The target was tagatose-bisphosphate aldolase from Bacillota.

Target sequence: MKRENDGERTMWKWFRKKRITDGEIELILSGTSKDPDPEGWGNTFLYDILELKTGKIIGRCDLRLGNTKTLYIGGNIGYTVYVPYRGKHTAAKACKLLFDVARGFGVKQLIITCNPDNLASYRTCELAGCTLKEIVPVPLDHELYLQGDRYKAIFIKNLVESTD

Starting nanobody (both chains numbered sequentially, not by an antibody scheme): QVKLQESGGGLVQPGESLTLSCAVSVRNFRIKAMGWYRQAPGKQREMVASILNNGSAFYLDSVKGRFTVSRDNTKNTVKLQMNSLKPEDTAIYYCNALTFRGADGYDYWGQGTQVTVSS

All structures and outcomes reflect a computer model's view of the interface, not laboratory measurements.

## Mutant 1

L98->P + F100->N + G102->Y altered the binder's CDR3, where L98 had grazed target L46 and R60, F100 had rested against target W41, and the G102 backbone had hydrogen-bonded to target R64. The predicted outcome was a loss relative to the parent sequence, here the starting nanobody. No reliable binding pose emerged, leaving the cause unresolved.

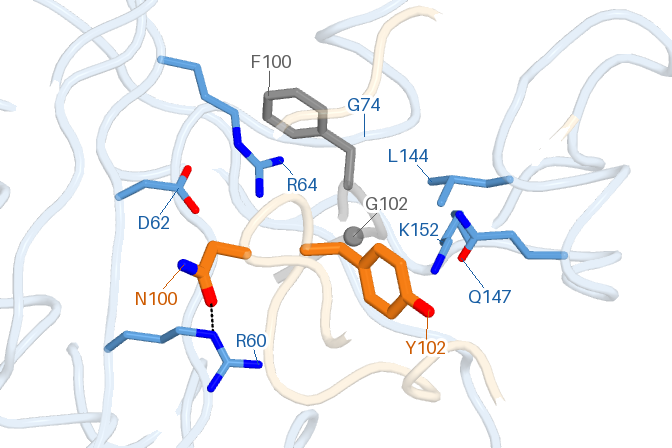
G102->Y and F100->N near target R60, D62 and R64, with old side chains in gray, new ones in orange and target residues in blue. Only one of the repeated predictions is pictured each time, with dashes for its possible hydrogen bonds; a bond that most other predictions lack is treated as absent in the text.

## Mutant 2

In K32->T + R101->G + A103->L + D107->A, only K32 (CDR1) had lacked a steady contact. In CDR3, R101 had bonded to target R64 and D149, A103 had paired its backbone with target Y79 and T113, and D107 had hydrogen-bonded to target Y82. The target was predicted to be bound worse than by the parent sequence. The pose was uncertain, although glycine could not have kept the D149 salt bridge.

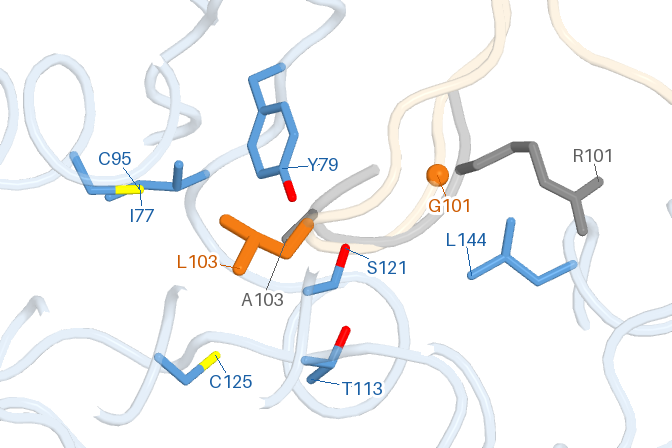
A103->L and R101->G near target I77, Y79, T113 and L144.

## Mutant 3

L52->N + L98->D + G102->F + A103->M combined three CDR3 substitutions with one in CDR2, where L52 had lain against target G31, T32 and L46. The mutant was classified as affinity-reducing in the prediction and could not be placed confidently. Larger side chains at 102 and 103 may have obstructed the loop's backbone bonds.

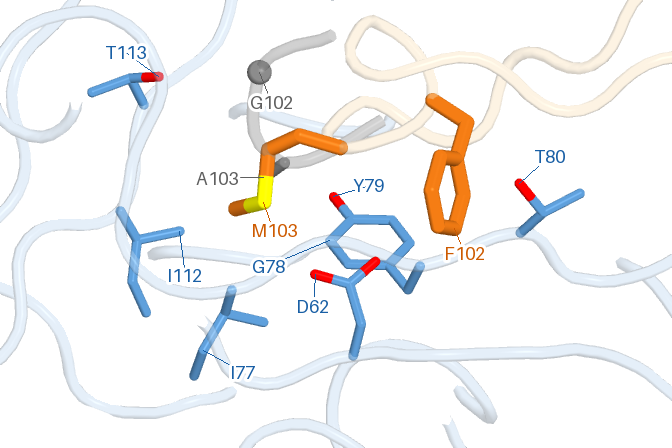
A103->M and G102->F near target I77, G78, Y79 and T113.

## Mutant 4

R30->K + L52->R + F100->H changed the two hydrophobic contacts at 52 and 100, along with R30 in CDR1, which had formed salt bridges with target D35 and E143. The modelled complex showed impaired binding and no dependable pose. More polar residues may have suited the hydrophobic sites poorly.

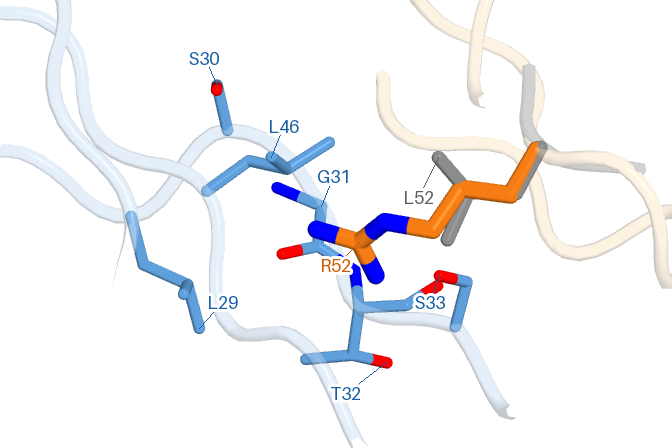
L52->R near target G31, T32 and L46, with the mutant laid onto the parent's pose.

## Mutant 5

R30->Y + L98->I + G102->V replaced the same salt-bridging arginine, the leucine beside target L46 and R60, and the glycine bonded to target R64. The computed outcome was negative for binding. Without a trustworthy pose, no single substitution could be blamed.

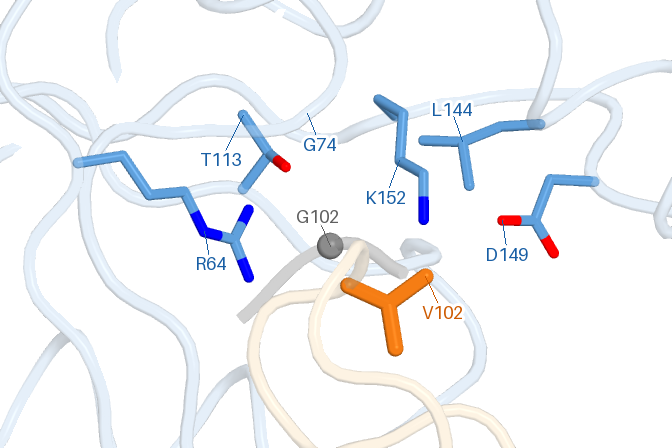
G102->V near target R64, G74, T113 and K152.

## Mutant 6

F29->L + L98->S + F100->T + D107->S shortened F29 in CDR1, which had touched target Q147, and the CDR3 residues facing target L46, R60, W41 and Y82. These substitutions were expected to lower affinity. The binder's placement was unclear, and reduced hydrophobic surface in CDR3 was only a possible cause.

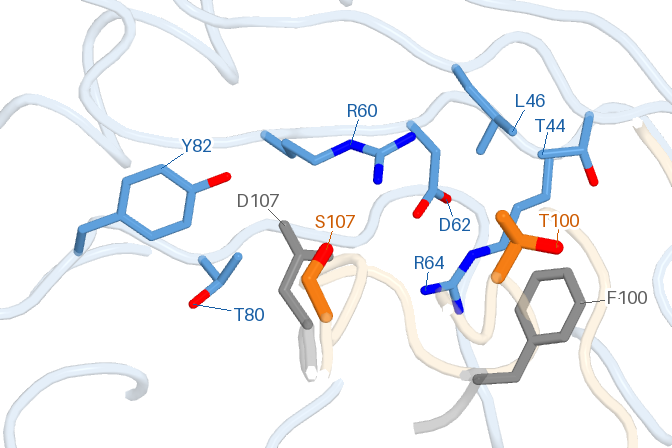
F100->T and D107->S near target R60, D62 and Y82, with the mutant laid onto the parent's pose.

## Mutant 7

S50->Y + R101->E + D104->E changed S50 (CDR2), which had no steady partner, R101, which had paired with target D149, and D104 (CDR3), which had hydrogen-bonded to target N118. The prediction was a loss, with no settled pose. Glutamate at 101 may have been repelled by target D149.

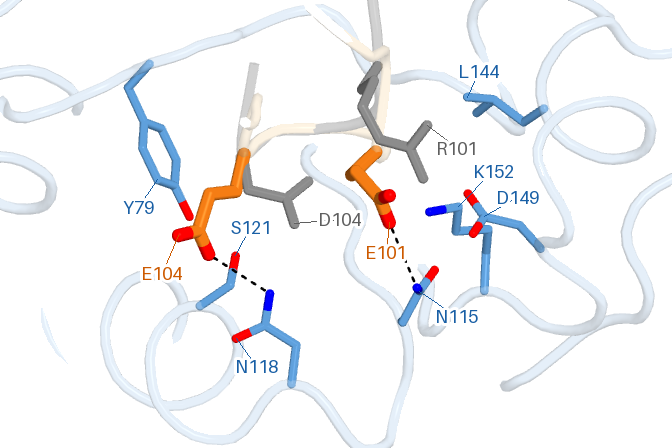
D104->E and R101->E near target N118, S121 and D149.

## Mutant 8

F29->L + A33->V + L52->V + D104->F spanned all three CDRs. F29 had touched target Q147, A33 had grazed target L46, L52 had met target G31, T32 and L46, and D104 had bonded to target N118. The target was predicted to be bound far better, and this mutant became the parent sequence.

V33 now sat against target L46 and V52 against target S33, while L29 had no steady contact and F104 only brushed target Y79, R86, N118 and S121. Framework residues Y37, Q44 and M47 gained contacts with target I57, T54 and S30, respectively, and binder R30 lost its salt bridge to target D35. The binder had probably reseated slightly, but no substitution could be credited alone.

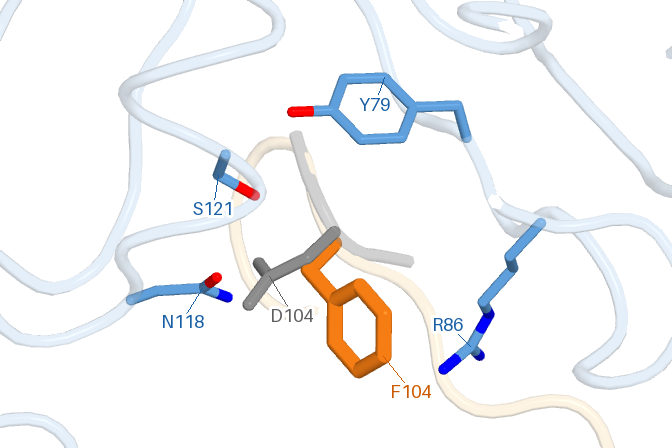
D104->F near target Y79, R86, N118 and S121.

## Mutant 9

S56->R + R101->H + A103->S + F104->N changed S56 (CDR2), which had skimmed target T32 and S33, and the CDR3 residues facing target D149, Y79 and N118. The prediction classified the mutant as affinity-reducing. All four new residues made hydrogen bonds: R56 to target T32, H101 to target Q147 and D149, S103 to the target I77 and T113 backbone, and N104 to target N118 and S121. These may not have compensated for losing the D149 salt bridge and binder F100's contacts with target W41 and L46.

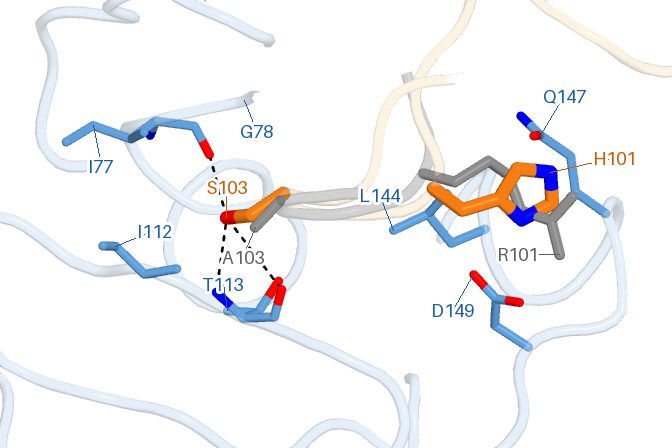
A103->S and R101->H near target I77, T113, Q147 and D149.

## Mutant 10

L98->F enlarged a CDR3 residue that had only lightly touched target L46 and R60. The modelled complex showed impaired binding. Both F98 and binder D107 now pressed against target R60, so the contacts did not explain the decline. The site may simply have accommodated a ring poorly.

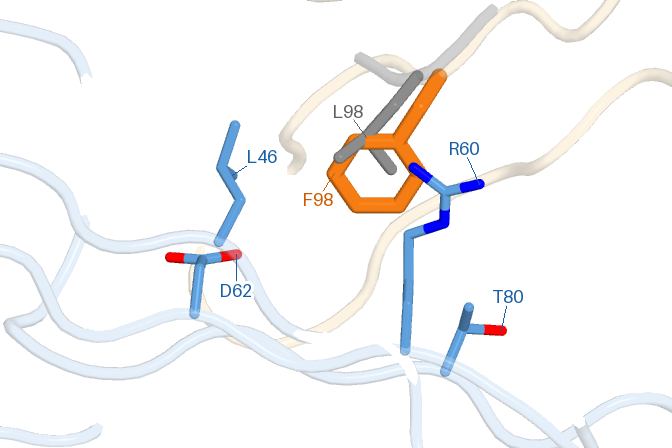
L98->F near target L46, R60, D62 and T80.

## Mutant 11

A103->S added a hydroxyl to the CDR3 residue that had rested against target Y79 and paired its backbone with target Y79 and T113. The computed outcome was positive for binding, and the substitution was carried forward.

Serine kept that pairing, added hydrogen bonds to the target backbone at I77 and T113, and contacted target I112. Binder F100 shifted from target W41 to G78 and Y79. The small hydroxyl probably satisfied backbone groups without displacing the loop. Its benefit in isolation suggested that the other substitutions had caused the loss in mutant 9.

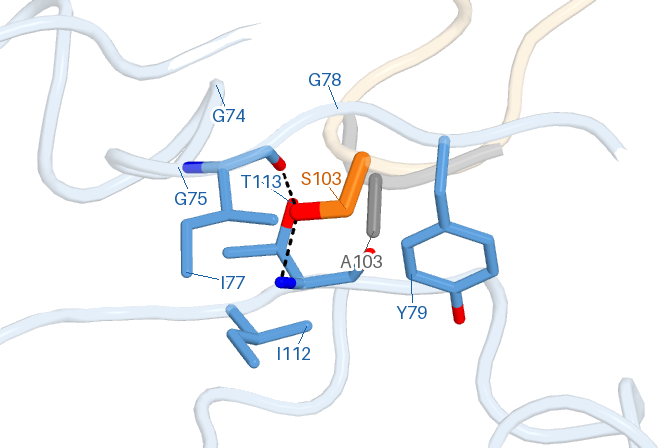
A103->S near target I77, Y79, I112 and T113.

## Mutant 12

V52->L + T99->Y + D107->G restored the original leucine beside target S33 and changed two CDR3 residues. T99 had no steady contact, whereas D107 had formed a salt bridge with target R60 and a hydrogen bond with target Y82. The combination was expected to raise affinity and became the parent sequence.

L52 still met target S33, Y99 found no steady partner, and G107 only grazed target T80 and Y82. Binder N96 gained a hydrogen bond to target Y82, possibly replacing that of D107. The contacts did not otherwise explain the gain.

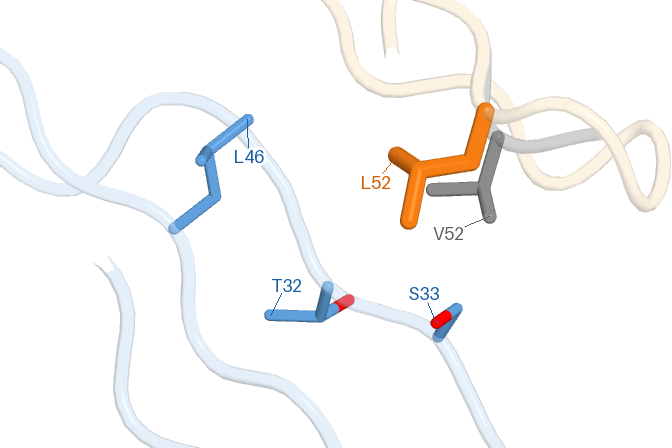
V52->L near target T32, S33 and L46.

## Mutant 13

R30->K + V33->A + F58->S changed R30, by then only loosely touching target E143 and Q147, V33, which had met target L46, and F58 (CDR2), which had covered target L29, S30 and G31. The predicted outcome was a wash, and the parent sequence was kept.

K30 remained peripheral, and A33 and S58 made only light contact. New interactions may have offset this: binder L98 reached target L46, and binder S56 and S103 bonded to the target backbone at T32 and G74, respectively.

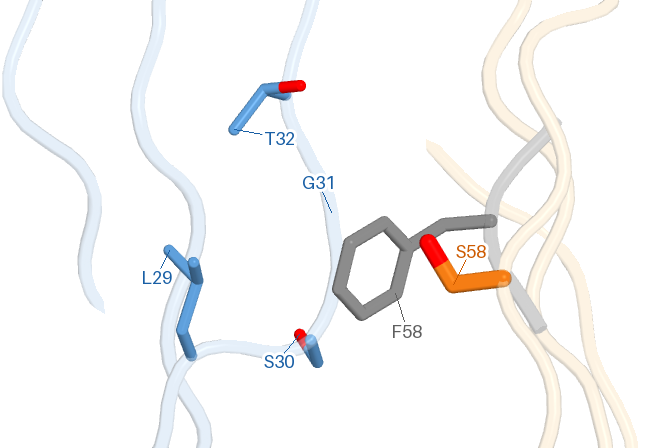
F58->S near target L29, S30, G31 and T32.

## Mutant 14

G102->Y placed a large ring at the CDR3 position whose backbone had hydrogen-bonded to target R64. The target was predicted to be bound far worse than by the parent sequence.

Tyrosine contacted target T113, C114, N115 and K152 and bonded to target N118, but the R64 bond disappeared. Binder K32 lost its salt bridge with target D62, and binder F100 left target D62 and Y79 for W41. The ring had probably pushed the loop out of its favored position.

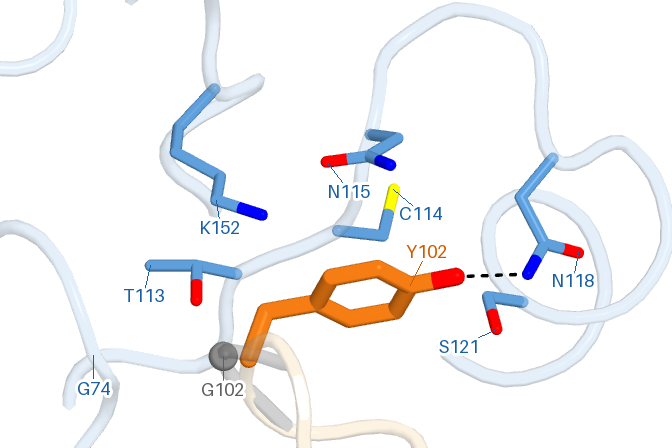
G102->Y near target T113, N115, N118 and K152.

## Mutant 15

S56->A + L98->W + G102->A changed residues that had touched target S33, R60 and R64, respectively. The mutant was classified as strongly affinity-reducing in the prediction.

A56 made only faint contact, W98 spread across target L46, R60, D62 and T80, and A102 kept the R64 bond while touching target G74, T113 and K152. Binder K32 lost its salt bridge to target D62, and binder Y37 its hydrogen bond to target R60. Crowding at 98, 102 or both was plausible, given the single substitutions at those positions.

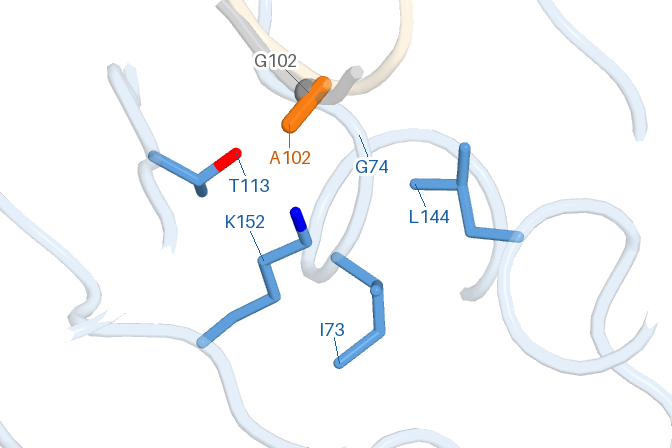
G102->A near target G74, T113 and K152.

## Mutant 16

In L52->I + S56->A + F104->W + G105->L, the two CDR2 residues had touched target S33, F104 had met target N118, and the G105 backbone in CDR3 had bonded to target Y79 and T80. The modelled complex showed impaired binding.

I52 and A56 kept the S33 contact, I52 also reached target L46, and W104 extended to target Y79, A120 and S121. L105 retained its backbone bonds and lay against target G78, Y79 and T80. Binder K32 again lost target D62, and binder F100 lost target G78, suggesting that added bulk had displaced existing contacts.

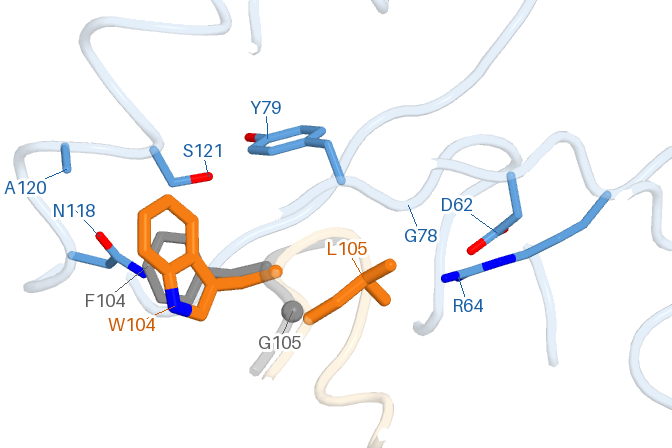
G105->L and F104->W near target G78, Y79, N118 and S121.

## Mutant 17

F58->W + L98->Y + G105->L enlarged the residues facing target L29 to G31, R60, and Y79 and T80, respectively. The computed outcome was strongly negative for binding.

W58 and Y98 kept their predecessors' partners, while L105 retained its backbone bonds and also reached target R60. Binder K32 lost its salt bridge to target D62, and binder Y37 left target I57. Y98 and L105 may have competed for space around target R60, although neither was tested alone.

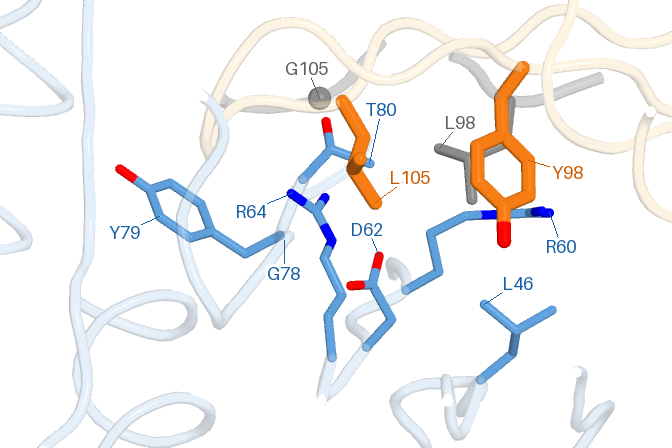
G105->L and L98->Y near target R60, G78, Y79 and T80.

## Final design

Mutant 12 was the best design overall, with a confidently modelled interface and far better predicted binding than the start. It carried F29->L + A33->V + T99->Y + A103->S + D104->F + D107->G.

Final sequence: QVKLQESGGGLVQPGESLTLSCAVSVRNLRIKVMGWYRQAPGKQREMVASILNNGSAFYLDSVKGRFTVSRDNTKNTVKLQMNSLKPEDTAIYYCNALYFRGSFGYGYWGQGTQVTVSS

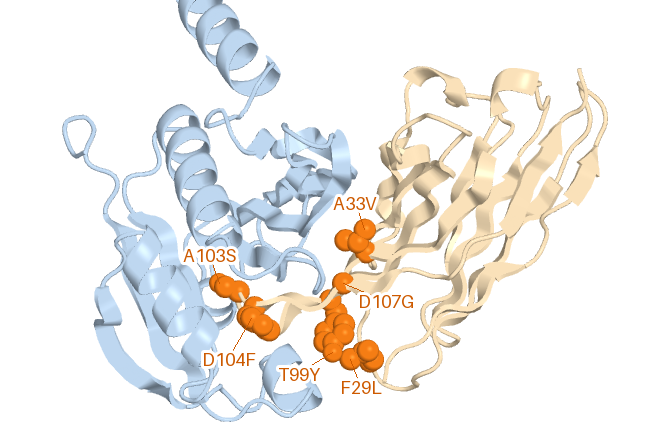
The whole final complex, with the target in pale blue, the binder in pale orange and side chains that differ from the start as orange spheres.

## What the predictions favored

The predictions favored a CDR3 lying close enough to pair its backbone with target Y79 and T113. This meant glycine at binder 102, a small hydroxyl at 103 and probably glycine at 105. Around that core, the best design placed aromatic F100 against target D62, R64, G78 and Y79, F104 against target N118, and leucine at 98 beside target R60. Positive side chains at binder 101 and 32 paired with target D149 and D62, respectively.

Binder V33, L52 and F58 supplied hydrophobic contact with target L46 and L29 to S33, supported by framework residues Y37, Q44 and M47. The large R30 and F58 side chains and V33 were replaceable as a group, and the acid at 107 was dispensable in the combination tested.

The predictions disfavored rings at 98 and added bulk at 102. Mutants with large residues at 103 or 105, or without arginine at 101, also fared worse, although those changes were never isolated. Extra contacts generally did not help predicted binding when they came at the expense of the existing salt bridges and loop placement.